# An antibody Fv against a bacterial DNA-binding protein

The target is a DNA-binding protein from Pseudomonadota, or possibly one domain of it: MTTTNEIADKIAAEQSLTKAQAKTIVESVFKQITDAALAGAETSIPSFGKFKLKDTPEREGRNPATGATIKIAASKKLTFTPGKAVKDALNG

The starting antibody Fv is: VH: QVQLVQSGAEVKKPGASVKVSCKASGYGATDAVMHWVRQAPGQGLEWMGYIIMLVGITKYHQNFKDRVTMTRDTSISTAYMELSRLRSDDTAVYYCARNNPDDVDSDAFYYWGQGTTVTVSS VL: DIVMSQSPSSLSASVGDRVTITCKSSQSLYDSEVKRNHLAWYQQKPGKSPKLLIYWASDLHSGVPDRFSGSGSGTDFTLTISSLQPEDFATYYCQQDYKNITFGQGTKLEIK

The predicted pose of the binder on its target:
Amino acid sequence: MTTTNEIADKIAAEQSLTKAQAKTIVESVFKQITDAALAGAETSIPSFGKFKLKDTPEREGRNPATGATIKIAASKKLTFTPGKAVKDALNG
Amino acid sequence: QVQLVQSGAEVKKPGASVKVSCKASGYGATDAVMHWVRQAPGQGLEWMGYIIMLVGITKYHQNFKDRVTMTRDTSISTAYMELSRLRSDDTAVYYCARNNPDDVDSDAFYYWGQGTTVTVSS
Amino acid sequence: DIVMSQSPSSLSASVGDRVTITCKSSQSLYDSEVKRNHLAWYQQKPGKSPKLLIYWASDLHSGVPDRFSGSGSGTDFTLTISSLQPEDFATYYCQQDYKNITFGQGTKLEIK
């Protein structure tokens, strides 16, 4: 398992930054991706993939225990979709 | 305007290796997926594999996986393709080719290098 | 690998003719997630690198004359040149990028 601290520590070493500076940079990347998504914008990481907010509208489902119709509430998800080159390289 | 400039022609003996370079210039030069495609004399196009310039992840066609290595140096925006244990049927023009990095779902080749002729003869 | 079969292997035509070249894939190239077909067309002149004409089966690449068009879906695709010009005599390749990359064997278009 890799954490944001481990990512930042490697960046700090490689780029001659303090650990705190590197950590702030890593956190800012994810805050900006999130802010763009909340504003309705996609973030495209060229040749790698894109982040976007996916809306799932309210819909009807079925209670598996009773068979009765139920309402499933609308929701939002921040999603990442890998680009084709990444998917292809991972799935041989 | 994106430009791909490849290294010069090579003449090699069977069993040797060749390393072809492809330097990208222009906007987004390091943002692409860089592919390598070869064309034997009088023949069609044969895909060899790619490298994702941003992260260094590679994928090779099964026909080349044991003999090809693709690398990059992002500081000079250059991709490399090395083919080892050369045979006479490796004689071809070798192209680097680049997708549109903003279209993460497509590998259509928007830009091509000028080609590098590799001749393998005894 | 997805096999790409072009037809014809060669043809002769005159300036002003309408030309069609077909490309068949051994598997569907339709991607239900992006709702498009993973098919491109290239032009190659002797001694030159290939040049992109069409991507996503029917999208015309910037700078390509509108006499070029692509159509088709699934396994059957067509490149059409509505009125041949002298500079269109070349070899044409289709390409799939759904799984790995495969090219058709090429179609040589010659002056009649």

The target site has two parts. One is the Pro46–Ser47 loop and its neighboring strands, which include Phe48, Gly49 and Lys50. The other is a helix from Lys84 to Leu90, with loop residues Gly83 and Gly92 near its ends. Numbering is sequential along each chain. All structures and binding outcomes here are computed, not measured.

## The heavy-chain loops across the site

What follows from replacing heavy-chain Ile52 with Val and light-chain Glu33 with Gly?

The pair is computed to be neutral and is not kept. Ile52 rests against target Ala85 and Val86, which the shorter Val only grazes, and Gly gives up a faint contact with target Lys87. Heavy-chain Ile57 gains contact with target Ala89 while heavy-chain Lys59 loses a hydrogen bond, so gains and losses may cancel.

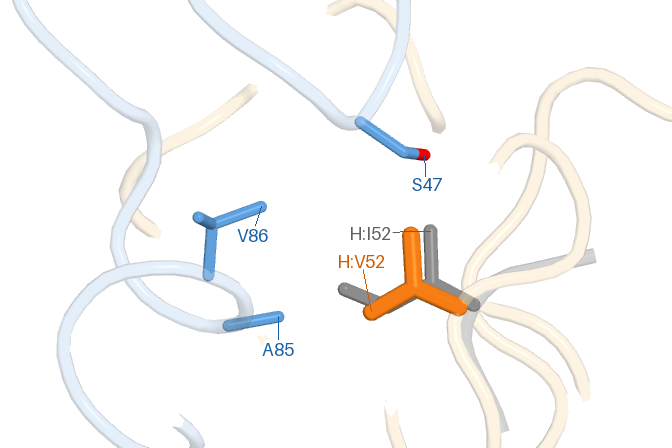
Heavy-chain Ile52 to Val is shown beside target Ser47, Ala85 and Val86, with the old side chain gray, the new one orange and the target residues blue. These views use one predicted model apiece and draw its polar contacts as dashes; the text goes by what most predictions agree on, which may be fewer bonds.

How does heavy-chain Asp102 to Ile fare?

Predicted binding hardly changes, so Asp stays. Neither side chain makes a lasting contact with the target.

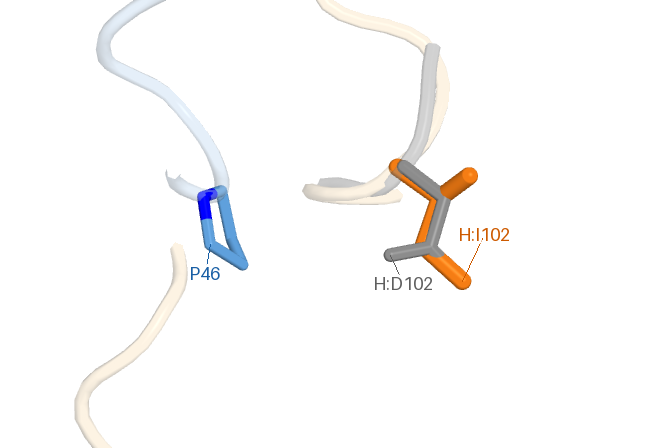
Heavy-chain Asp102 to Ile is shown with target Pro46.

What does heavy-chain Val104 to Leu do in CDR-H3?

It is computed to be favorable, and this mutant becomes the best design so far. Leu keeps Val's contacts with target Lys50 and Gly83 and the backbone hydrogen bond to Lys84, and also reaches Ser47 and Gly49. Glycines leave room at a surface, which the longer nonpolar side chain probably fills better.

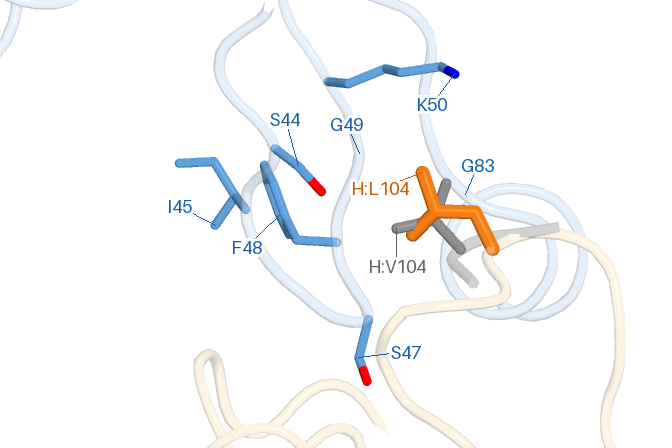
Heavy-chain Val104 to Leu is shown among target residues including Ser47, Gly49, Lys50 and Gly83.

## CDR-H1 and the target loop

With heavy-chain Leu104 in place, what comes of heavy-chain Asp31 to Glu?

The replacement is computed to be neutral and is dropped. Both acids lie against target Pro46 and hydrogen-bond to Ser47 through their own backbone, an interaction that needs no particular side-chain length.

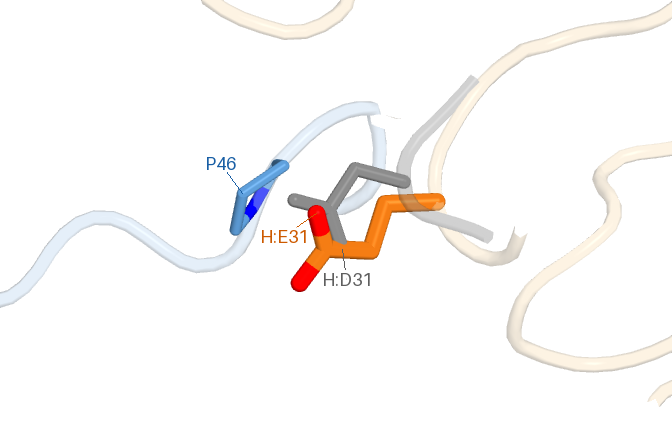
Heavy-chain Asp31 to Glu is shown beside target Pro46.

What about heavy-chain Val33 to Leu?

Computed binding stays about level, and Val remains. Either residue touches target Ser47 and Ala85 and makes a backbone hydrogen bond to Ser47. Elsewhere, light-chain Tyr98 gains a hydrogen bond to target Lys84, perhaps offset by losses that include the bond from heavy-chain Tyr50 to target Ala89.

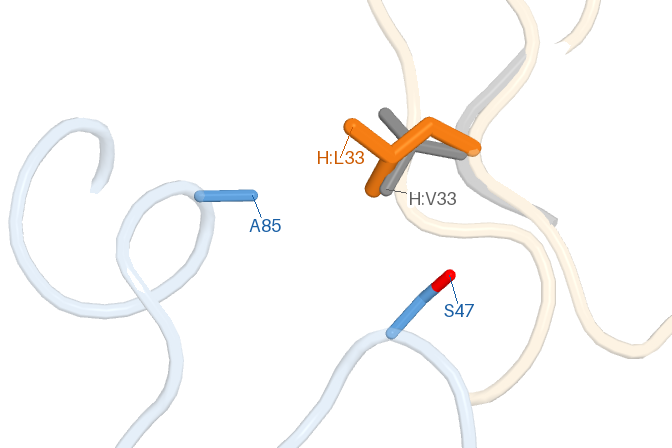
Heavy-chain Val33 to Leu is shown with target Ser47 and Ala85.

How do heavy-chain Ala32 to Ser and Met34 to Ile perform together?

They make little computed difference, and neither is retained. Position 32 only brushes target Ser47 before and after, and position 34 has no stable contact in either form.

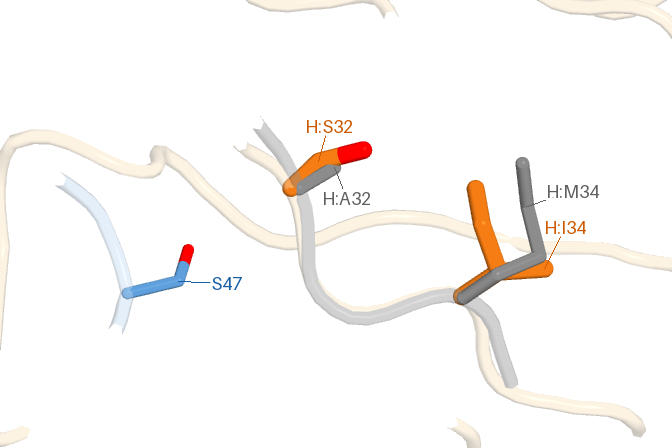
Heavy-chain Ala32 to Ser and Met34 to Ile are shown with target Ser47.

## The target helix and adjoining strands

What happens with heavy-chain Tyr50 to Leu plus Ser106 to Thr?

This mutant is computed to be unfavorable and is set aside. Tyr50, in CDR-H2, lies against target Ala85 and Ala89 and hydrogen-bonds to their backbone. Leu does neither, and Thr106 only skims target Lys84. Losing the ring and its hydroxyl is the likely cause, though the replacements are not tested separately.

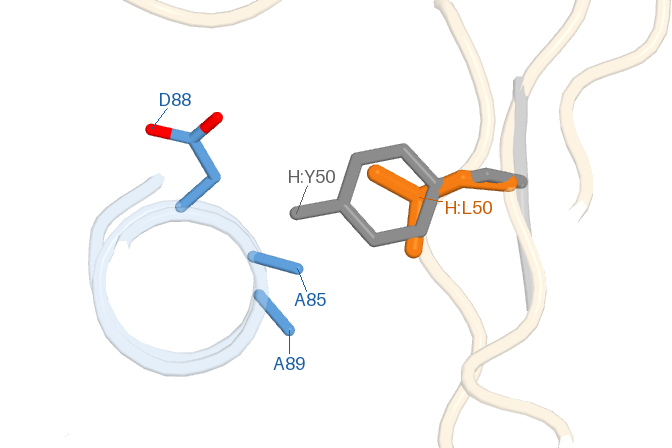
Heavy-chain Tyr50 to Leu is shown with target Ala85, Asp88 and Ala89.

And heavy-chain Tyr50 to Glu with light-chain Asp97 to Tyr?

The computed effect is again unfavorable, so both are discarded. Glu loses Tyr50's contacts and puts a negative charge near target Asp88, while light-chain position 97 keeps its backbone hydrogen bond to target Lys84. Both mutants suggest that Tyr50 matters, but neither isolates it.

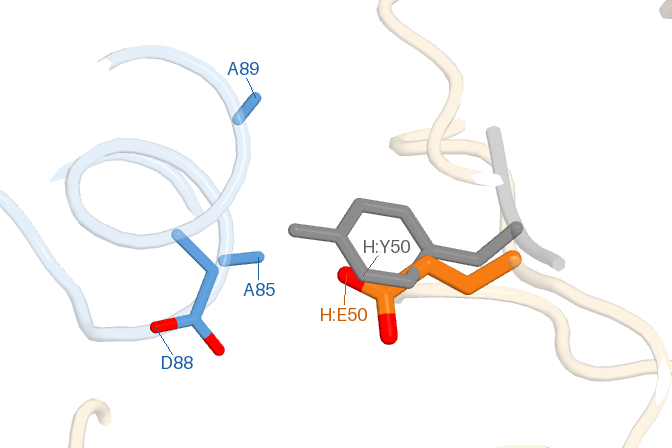
Heavy-chain Tyr50 to Glu is shown with target Ala85, Asp88 and Ala89.

Where does heavy-chain Lys59 to Phe leave the design?

Predicted binding is about the same, and Lys is kept. Phe still touches target Ala89 and Gly92 but loses the contact with Asp88, including a hydrogen bond to its backbone. That bond may contribute little, or the ring may compensate.

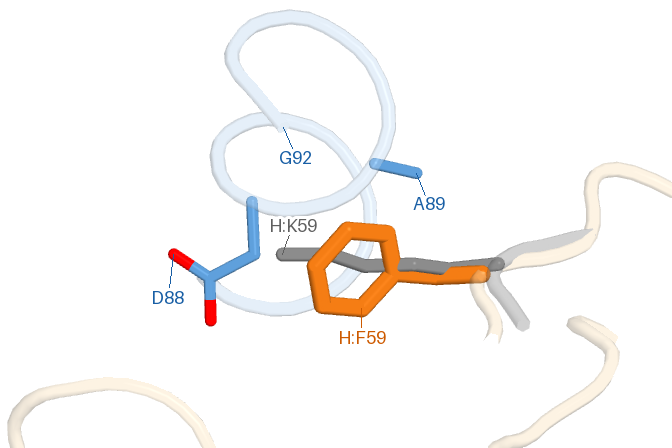
Heavy-chain Lys59 to Phe is shown with target Asp88, Ala89 and Gly92.

What is the effect of heavy-chain Leu104 to Phe?

It is computed to be neutral, so Leu stays. The ring trades target Ser47 and Lys50 for Ile45, Pro46 and Phe48, keeping both glycine contacts and the backbone bond to Lys84. The two side chains seem to fill this space comparably well.

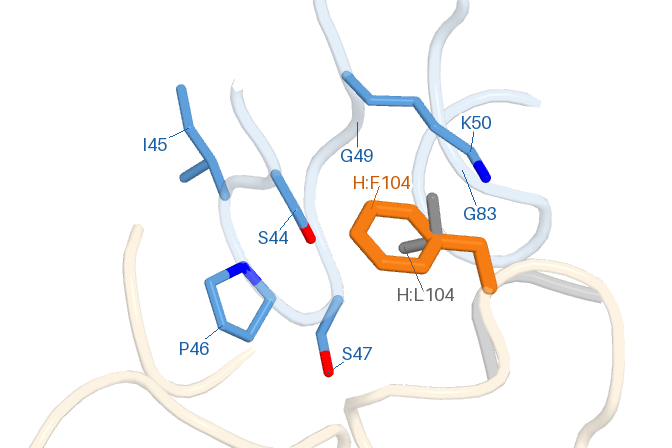
Heavy-chain Leu104 to Phe is shown among target residues including Ile45, Pro46, Gly49 and Gly83.

How does heavy-chain Asp107 to Leu turn out?

This CDR-H3 replacement is computed to be favorable and joins the best design so far. Asp forms a salt bridge with target Lys84 but also sits near the like charge of target Asp88. Leu instead nestles against Lys84 and Ala85, and hydrogen bonds appear from heavy-chain Asn99 to target Ser47 and from the light-chain Tyr98 backbone to target Lys84. Relief of repulsion and the new contacts probably outweigh the salt bridge.

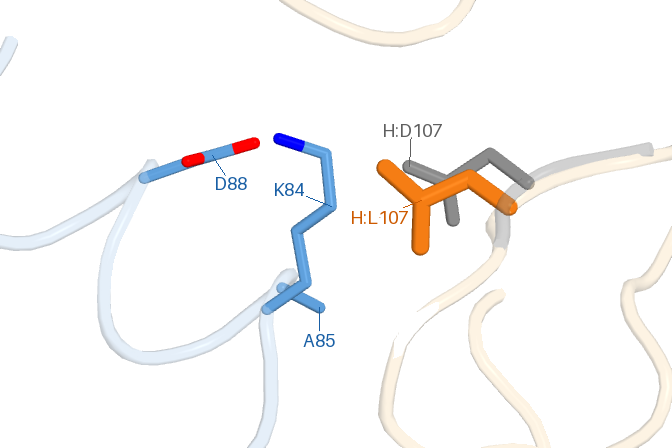
Heavy-chain Asp107 to Leu is shown with target Lys84, Ala85 and Asp88.

## CDR-H2 and CDR-H3

What does heavy-chain Ile52 to Val do alone in this design?

The computed result is neutral, and Ile remains. Val loosens the fit against target Ala85 and Val86, while heavy-chain Ile57 again picks up target Ala89, possibly making up the difference.

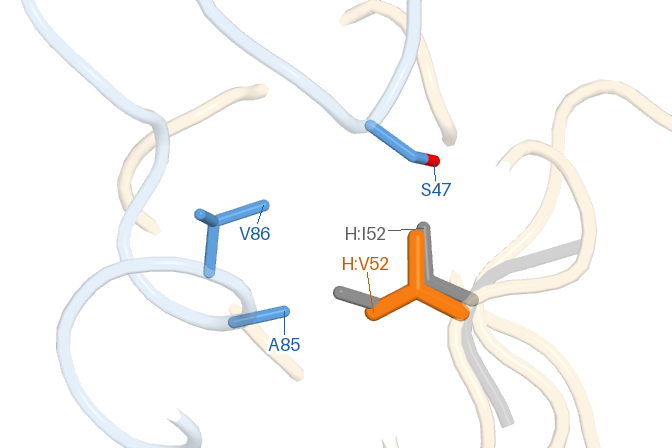
Heavy-chain Ile52 to Val is shown with target Ser47, Ala85 and Val86.

How does the design respond to heavy-chain Val55 to Phe?

The replacement is computed to be unfavorable and is not adopted. Both residues touch target Phe48, but heavy-chain Leu54 now loses its own contact there, and heavy-chain Asn99 loses its bond to target Ser47. The larger ring may push its neighbors out of place.

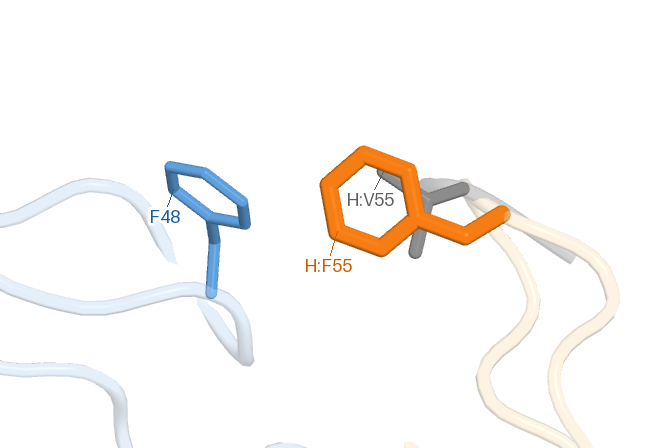
Heavy-chain Val55 to Phe is shown beside target Phe48.

What results from heavy-chain Ile57 to Leu with Asp102 to Phe?

Together they are computed to be favorable, and both are carried forward. Ile57 only grazes target Ala89, whereas Leu settles against Ala89 and Leu90. Phe102 lies against target Pro46, which Asp scarcely reaches, and aromatic rings often pair well with proline. Either added nonpolar contact, or both, could explain the gain.

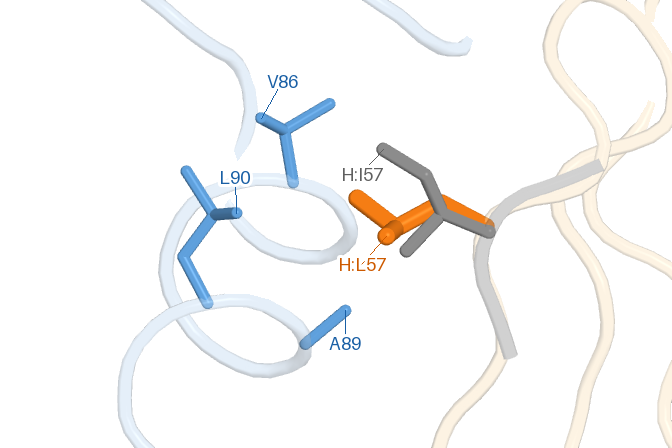
Heavy-chain Ile57 to Leu is shown with target Val86, Ala89 and Leu90.

What about heavy-chain Leu57 to Tyr with Thr58 to Met?

The pair is computed to be unfavorable, leaving the best design so far unchanged. Tyr keeps target Leu90 but loses Ala89, which position 58 only brushes in either form. A flat ring may fit the helix less well than Leu, though Met58 could also contribute.

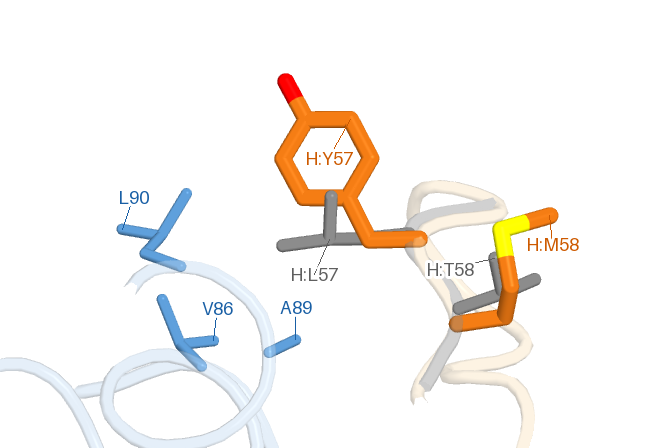
Heavy-chain Leu57 to Tyr and Thr58 to Met are shown with target Val86, Ala89 and Leu90.

How does heavy-chain Pro101 to Leu compare?

Its computed effect is unfavorable, so Pro stays. Leu still touches target Pro46, but the backbone hydrogen bond with target Ser47 disappears, as does heavy-chain Phe102's contact with Pro46. Proline's rigidity probably holds CDR-H3 in a shape that allows both.

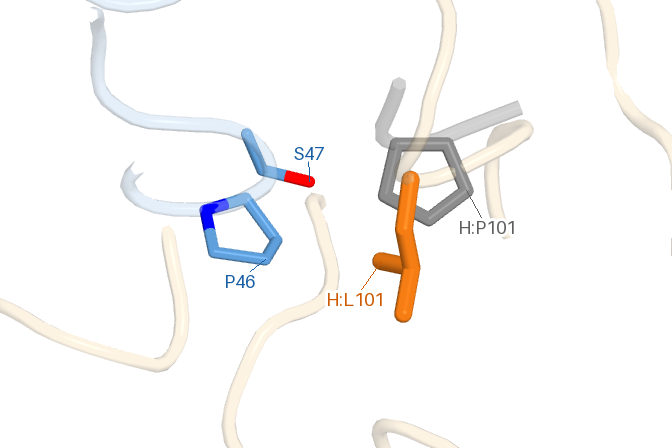
Heavy-chain Pro101 to Leu is shown with target Pro46 and Ser47.

What comes of heavy-chain Leu54 to Ile?

This mutant is computed to be neutral, and Leu is retained. The two equally sized nonpolar side chains both rest on target Phe48.

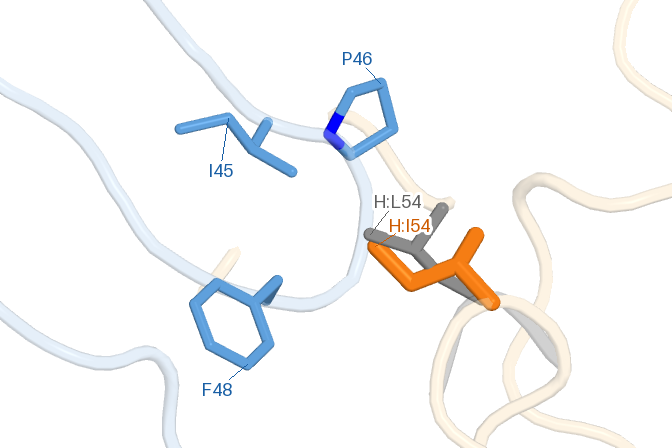
Heavy-chain Leu54 to Ile is shown with target Ile45, Pro46 and Phe48.

## The whole interface

The best design overall carries heavy-chain Ile57 to Leu, Asp102 to Phe, Val104 to Leu and Asp107 to Leu. Its predicted binding is far better than the start's, with moderate confidence in the modelled interface.

Its sequence is: VH: QVQLVQSGAEVKKPGASVKVSCKASGYGATDAVMHWVRQAPGQGLEWMGYIIMLVGLTKYHQNFKDRVTMTRDTSISTAYMELSRLRSDDTAVYYCARNNPFDLDSLAFYYWGQGTTVTVSS VL: DIVMSQSPSSLSASVGDRVTITCKSSQSLYDSEVKRNHLAWYQQKPGKSPKLLIYWASDLHSGVPDRFSGSGSGTDFTLTISSLQPEDFATYYCQQDYKNITFGQGTKLEIK

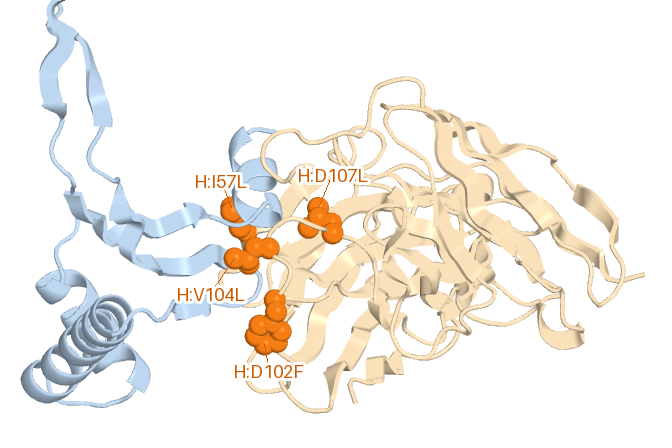
The final complex is shown with the target pale blue, the binder pale orange and the side chains that differ from the start as orange spheres.

The predictions favor nonpolar side chains fitted around a set of backbone hydrogen bonds. Along the target helix, they favor heavy-chain Leu107 and, on evidence from paired replacements, Tyr50 and Leu57. By the target loop and strands, they favor heavy-chain Pro101, Leu or Phe at 104, possibly Phe102, Leu or Ile at 54, and a compact Val55. Light-chain His38, Asp97 and Tyr98 add contacts to target Lys84.

On the heavy chain, the predictions argue against acids near target Asp88, a bulky ring at 55 or perhaps 57, and giving up Pro101 or, probably, Tyr50. Replacements that neither make nor lose a contact are expected to change little.